# A helical minibinder against a bacterial ABM domain protein

A glycine in one of the target's helices gives this site its character: with no side chain, it leaves the backbone open beside a valine and a proline-bearing loop. The target is a bacterial ABM domain-containing protein, and the binder is a 67-residue minibinder. All structures and binding effects here were predicted by computation, not measured at the bench.

Target sequence: MRRARQFLSLAAPPVYSRFMTAPVLEIAMLNVRPGQTAEFEAAFAQAGRLIASIPGYRRHELQRCLEDAHKYVLLVWWDTLEAHTVGFRGSAEYGQWRALLHHFYDPFPVVEHFVPVTLPNS

Starting binder: QLFTEEELKFYKYLKFMVKAYRRFISNQRAEGPSDEELKELIEGYEYTKYVYKALREELLERLKAAQ

The binder's first helix ran from target Phe19 and Met20, past the loop bearing Pro55, to Val86 and that glycine, Gly87. Its second helix lay against target Phe7, Leu8, Ala12 and Val15. Each design was made from the best design so far, and its edits were carried forward only if predicted binding improved.

## Along the first helix

The first design was Glu7Ile/Tyr21Leu. Binder Glu7 had grazed target Arg5, and Tyr21 had rested on target Val86. Predicted affinity after these edits was greatly reduced, and the starting design stood. The binder could no longer be placed reliably, so there were no new contacts to read, and neither edit could be singled out.

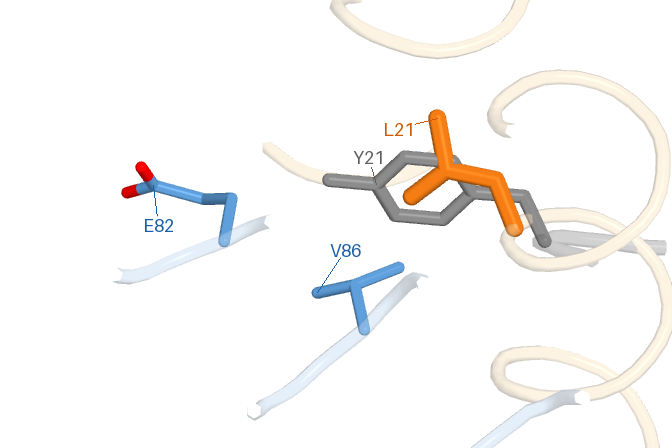
Tyr21Leu near target Glu82 and Val86, with the old side chain gray, the new one orange and target residues blue. Each close-up shows one of several predicted models, with close polar atoms joined by dashes; some don't hold up in repeat predictions, and the text doesn't count them.

Phe10Tyr/Tyr13Arg changed two aromatics. Phe10 had lain against target Val15, Tyr16 and Phe19, while Tyr13 had touched target Phe19, Pro55, Gly56 and Ala83 and hydrogen-bonded to Thr80. The computed effect on binding was a large reduction. The binder shifted, with Tyr10 against target Arg18 and Phe19, and Arg13 in a salt bridge with target Asp79. That bridge probably could not repay the lost hydrogen bond and nonpolar packing.

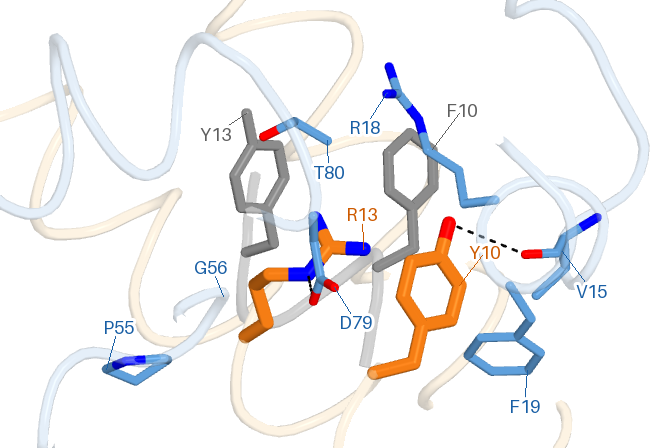
Tyr13Arg and Phe10Tyr among target Val15, Arg18, Phe19, Pro55, Asp79 and Thr80.

In Arg23Glu/Glu61Asp, the arginine had skimmed target Gly90, Ser91 and Ala92, and Glu61 had no regular partner. Relative to the starting design, predicted binding was essentially unchanged, and the edits were dropped. Glu23 brushed only target Gly90. So loose an edge contact apparently tolerated a reversal of charge.

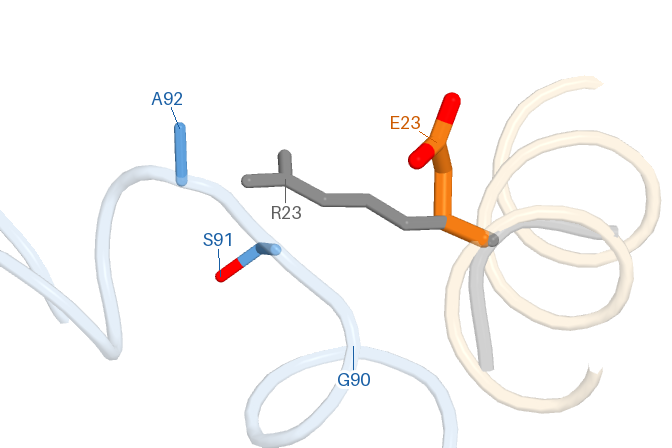
Arg23Glu beside target Gly90, Ser91 and Ala92.

## Around target Val86 and Gly87

Met17Thr shortened a side chain that had spanned target Glu82, Ala83, Val86 and Gly87. Modelled affinity after the edit was reduced. Threonine only just reached target Val86, and although binder Phe16 and Ala20 gained contacts, Tyr13 lost target Gly56. In this setting, a short, branched residue probably left too much of methionine's patch uncovered.

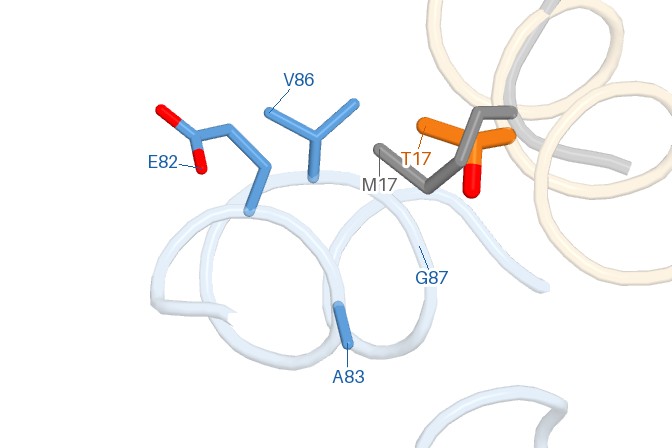
Met17Thr with target Glu82, Ala83, Val86 and Gly87.

Next came Phe16Ile/Glu58His. The Phe16 ring had bridged target Ile54, Pro55 and Gly87, while Glu58 had grazed target Ala4. The predicted effect, still judged against the start, was a reduction in binding. Ile16 kept only target Pro55, His58 found no partner, and binder Tyr13 came away from target Pro55, Gly56 and Ala83. Losing the bridge between loop and helix seemed the likelier cause, though the edits were not separated.

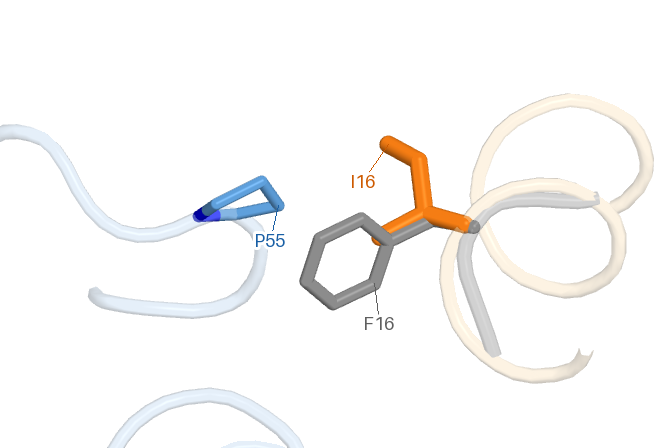
Phe16Ile near target Pro55, with the old binder laid onto the new pose.

Phe16Gly/Ala20Tyr removed the same ring and put another where Ala20 had met target Val86 and Gly87. Relative to the start, computed binding deteriorated sharply. Tyr20 reached target Pro55, Gly87 and Ser91, but Gly16 scarcely touched the target, and binder Lys9 came near the like charge of target Arg58. A ring one turn along was apparently no substitute, and glycine may also have loosened the binder's helix.

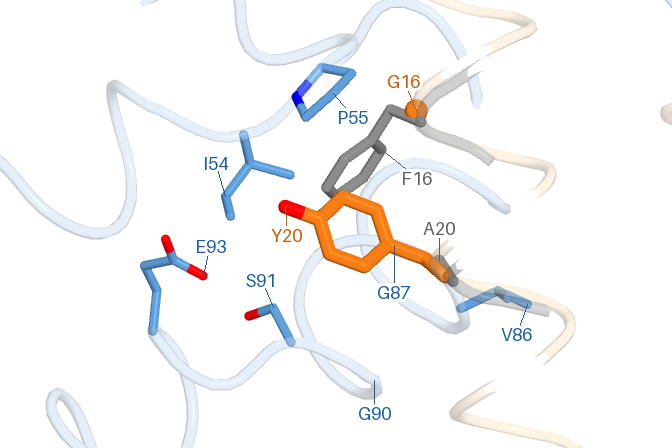
Ala20Tyr and Phe16Gly among target Ile54, Pro55, Val86, Gly87 and Ser91.

Phe24Leu replaced a ring that had leaned on target Val86 and Arg89. Predicted affinity after the edit was improved, and this became the best design so far. Leu24 sat against target Val86 and Gly90, and binder Ala20 and Arg23 also closed onto that glycine. The smaller side chain probably let this end of the helix settle closer, outweighing contacts lost with target Met20, Phe19 and Gly56 farther back.

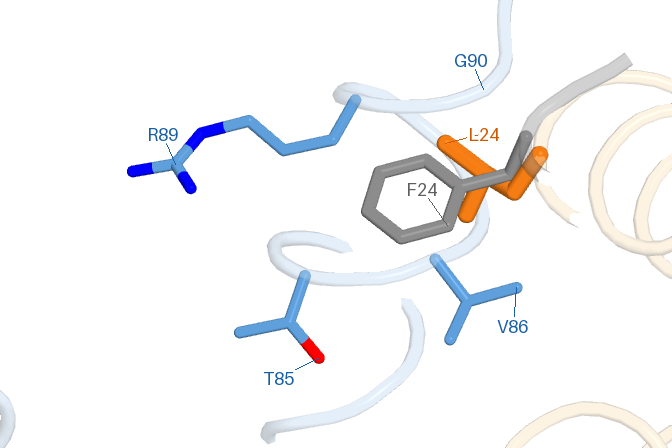
Phe24Leu with target Thr85, Val86, Arg89 and Gly90.

With Leu24 in place, Lys9Gln/Leu41Arg altered two light contacts, Lys9 with target Asp79 and Leu41 with target Val86. Judged against the best design so far, the modelled effect on binding was a reduction. The binder moved, Gln9 held no lasting contact, and Arg41 brushed target Thr85. Removing a positive charge near the aspartate may have mattered, but so may adding one near the valine.

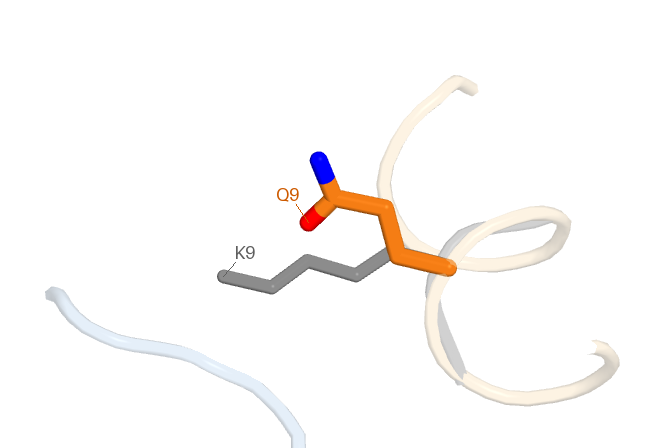
Lys9Gln, with the old binder laid onto the new pose and no target residue close enough to draw.

In Phe16Thr/Leu24His, the phenylalanine had covered target Ile54, Pro55 and Gly87, and the leucine target Val86 and Gly90. Relative to the best design so far, predicted binding fell steeply. In an altered pose, Thr16 met only target Pro55, His24 lay on target Arg89, and binder Ala20 lost target Gly90. The pair seemed to undo the close fit over both glycines.

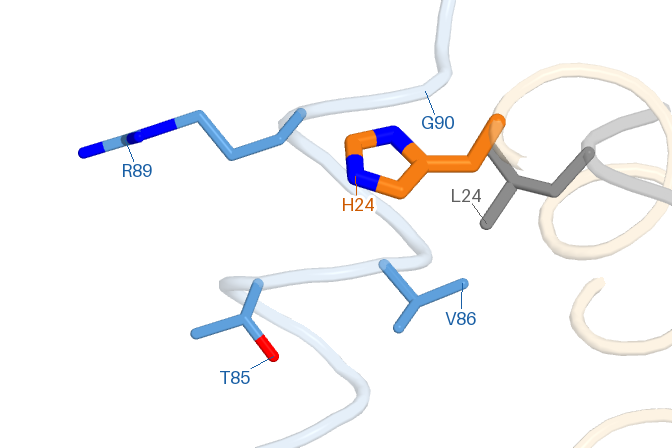
Leu24His with target Thr85, Val86, Arg89 and Gly90.

Phe16His/Asp35Pro again changed the ring over target Ile54, Pro55 and Gly87, along with a second-helix aspartate that had no regular target contact. Computed affinity after these edits was improved, and both joined Leu24 in the best design so far. His16 kept all three contacts and added a hydrogen bond to the backbone of target Gly87. Binder Lys9 and Tyr47 also regained target Phe19 and Val15, respectively.

Unlike isoleucine, glycine or threonine, histidine retains a flat ring, and its nitrogens can engage exposed backbone. That was a plausible source of the gain, but Pro35, though off the interface, could have contributed by shaping the binder.

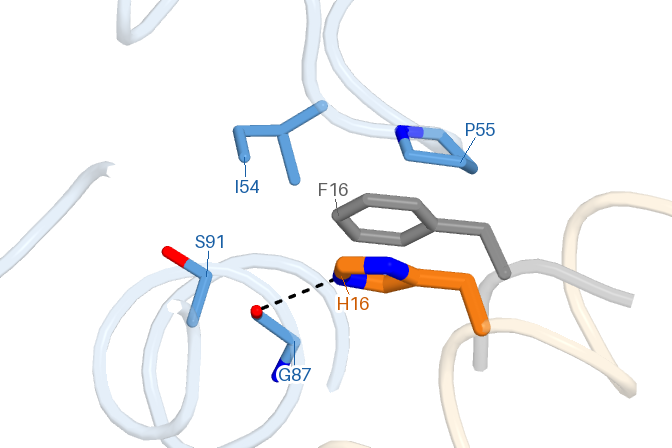
Phe16His with target Ile54, Pro55, Gly87 and Ser91.

## The second helix and the neighbouring first-helix positions

Arg22Lys changed a first-helix residue with no consistent target partner. Its predicted effect on binding was neutral, and it was not kept. Lysine also stayed clear of the target, so a swap that preserved the charge presumably had little to disturb.

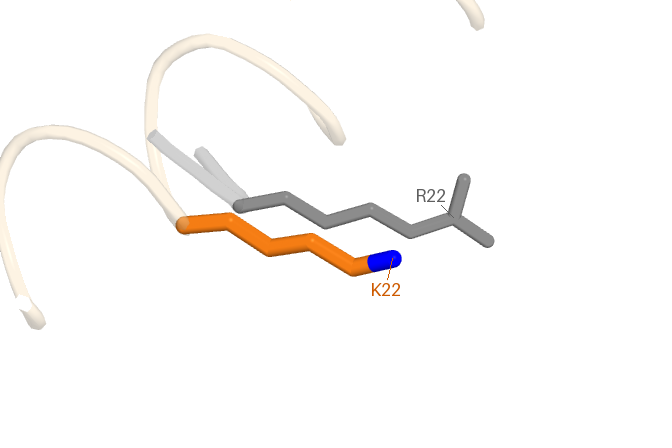
Arg22Lys, with no target residue near enough to draw.

Val51Met lengthened a second-helix residue that had nestled against target Phe7 and Ala12. Relative to the best design so far, modelled binding stayed about level. The binder repositioned, and Met51 made no lasting contact, which suggested that the valine's packing was dispensable.

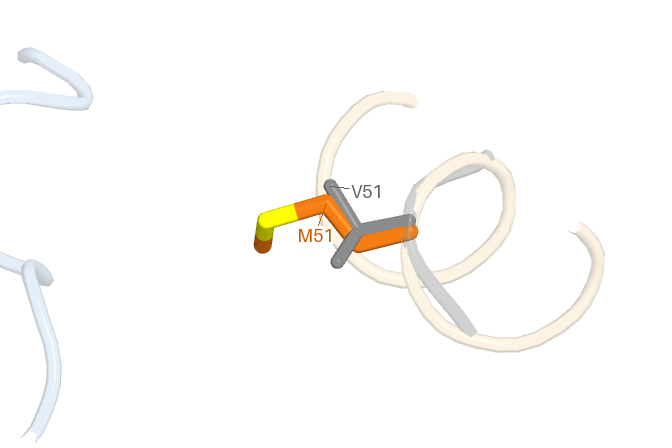
Val51Met, with the old binder superimposed on the new pose and no target residue close enough to draw.

In Met17Thr/Leu55Val, the methionine had by now been touching just target Glu82 and Val86, and the leucine target Leu8. Predicted affinity after the pair was about the same. Thr17 rested on target Val86 and Val55 grazed target Phe7 and Leu8, while binder Glu7 and Tyr13 gained packing against target Leu8 and Thr80, respectively. Met17Thr alone had been unfavorable in the starting design. Here methionine may have had less to lose, or the accompanying changes may have compensated.

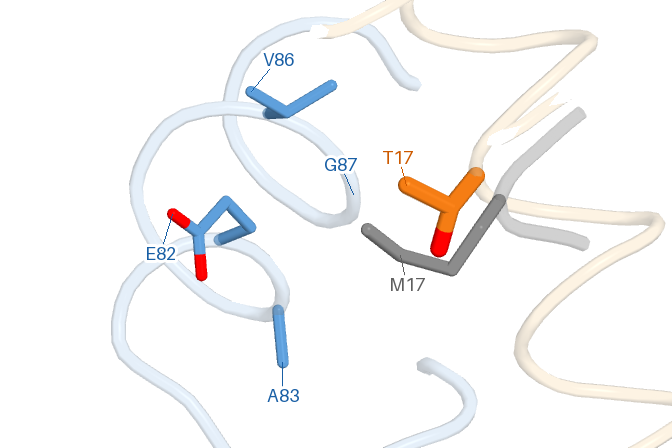
Met17Thr beside target Glu82, Ala83, Val86 and Gly87.

Val51Ala trimmed the valine lying against target Phe7 and Ala12. The computed effect, judged against the best design so far, was neutral. Alanine retained only a glancing contact with target Ala12. With both a longer and a shorter replacement tolerated, this position seemed to carry little of the interface.

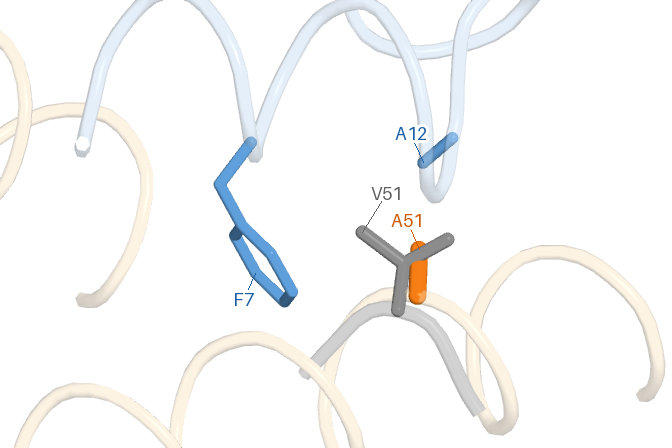
Val51Ala with target Phe7 and Ala12.

Ala54Glu/Glu57Ala moved a negative charge along the second helix. Ala54 had touched target Phe7, whereas Glu57 had no settled partner. Relative to the best design so far, predicted binding persisted much as before. Neither new residue engaged the target, so the small contact with its phenylalanine was probably worth little.

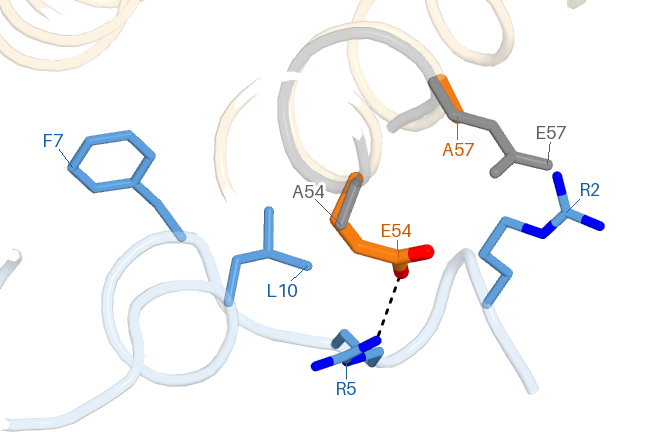
Ala54Glu and Glu57Ala with target Arg2, Arg5, Phe7 and Leu10.

In Glu58Asp/Glu61Gln, Glu58 had lain against target Ala4, and Glu61 had been free of the target. Modelled affinity after the edits was effectively unchanged. Neither replacement held a contact, consistent with this end of the helix being peripheral.

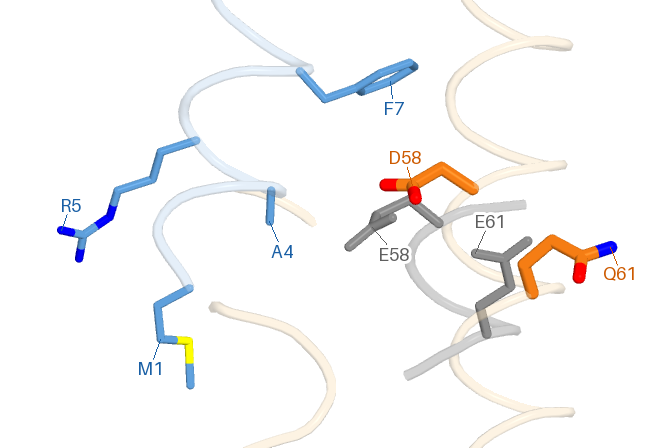
Glu58Asp and Glu61Gln with target Met1, Ala4, Arg5 and Phe7.

## Around target Phe19 and the N-terminal stretch

Tyr13Trp/Ala20Leu enlarged two first-helix residues. Tyr13 had fitted among target Phe19, Pro55 and Ala83 while hydrogen-bonding to Thr80, and Ala20 had faced target Val86, Gly87 and Gly90. The predicted effect on binding, against the best design so far, was a large reduction. No trustworthy pose emerged, so contacts could not explain it. Crowding was a reasonable guess at either position, and tryptophan also lacks tyrosine's hydroxyl.

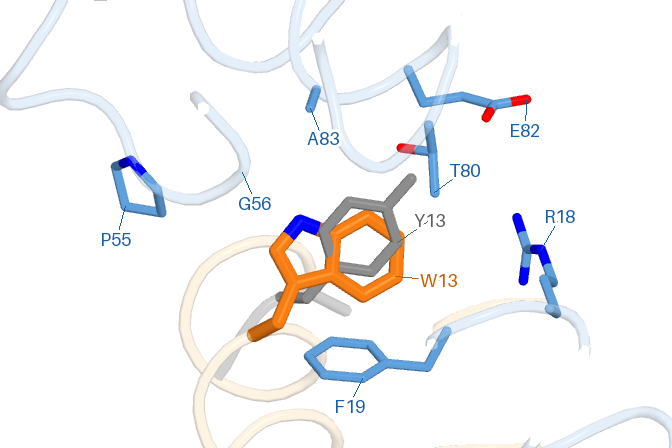
Tyr13Trp among target Phe19, Pro55, Gly56, Thr80 and Ala83.

Glu6Met/Val51Met replaced a glutamate resting on target Met20 and the valine beside target Phe7 and Ala12. Relative to the best design so far, computed binding held about steady. Met6 covered target Phe19 and Met20, Met51 again lost touch, and binder Glu61 picked up target Met1. The added contacts were perhaps too exposed to contribute much.

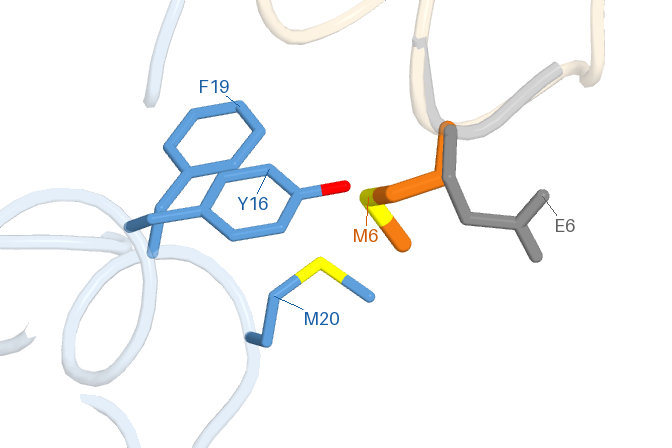
Glu6Met with target Tyr16, Phe19 and Met20.

In Ala54Arg/Leu55Ile, the alanine had met target Phe7 and the leucine target Leu8. Predicted affinity after the edits was about unchanged. Arg54 skimmed target Phe7 and Ile55 kept target Leu8, while binder Phe10 lost target Val15. This face of the second helix again appeared forgiving of shape and charge.

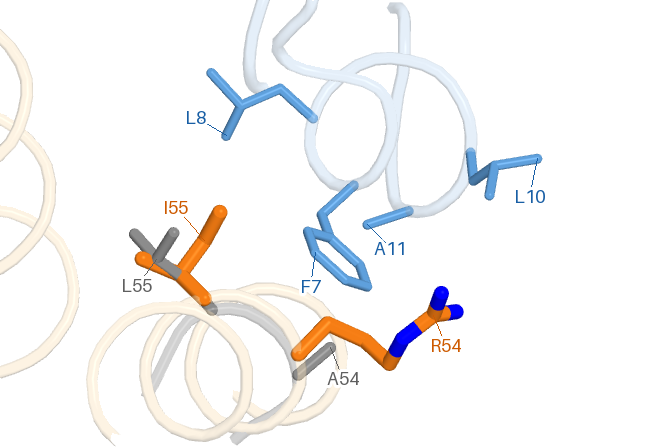
Ala54Arg and Leu55Ile with target Phe7, Leu8, Leu10 and Ala11.

## The whole interface

The best design overall was Phe16His/Phe24Leu/Asp35Pro. It was predicted to bind far better than the start, and its interface was modelled with confidence.

Final binder: QLFTEEELKFYKYLKHMVKAYRRLISNQRAEGPSPEELKELIEGYEYTKYVYKALREELLERLKAAQ

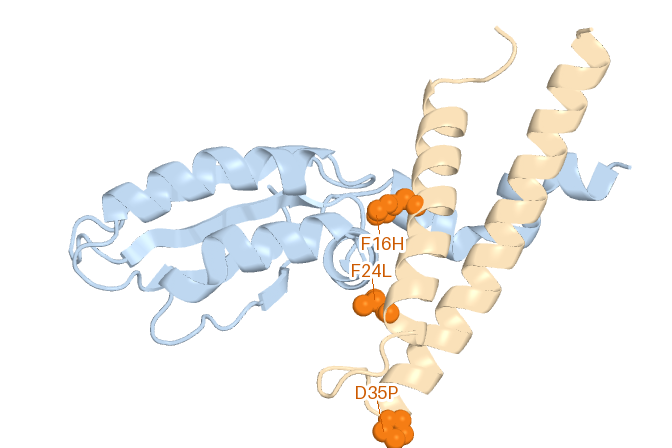
The final complex, with the target pale blue, the binder pale orange and the side chains that differ from the start as orange spheres.

The predictions favored a binder whose first helix lay close along target Val86, Gly87 and Gly90. At binder position 16 they favored a flat ring bridging target Ile54, Pro55 and Gly87, with histidine also offering a backbone hydrogen bond. Every design without a ring there fared worse, although each carried a second edit. Leucine over phenylalanine at position 24 was the one gain traced to a single edit. Alanine seemed to suit the close approach at position 20, and methionine was the safer choice at 17, where threonine's cost depended on context.

Farther back, the favored arrangement kept binder Tyr13 hydrogen-bonded to target Thr80, Phe10 against the nonpolar patch around target Val15 and Phe19, and Lys9 paired with target Asp79. Binder positions 51, 54 and 55 touched the target but accepted varied side chains with little predicted change.

The changes to avoid, on the evidence of paired edits, were bulk at binder position 20, loss of the ring at 16, arginine or tryptophan at 13, and possibly histidine at 24 or loss of Tyr21 beside target Val86. Above all, the predictions favored modest nonpolar side chains at 20 and 24, over the target's glycines, next to rings at 13 and 16 that could both pack and hydrogen-bond.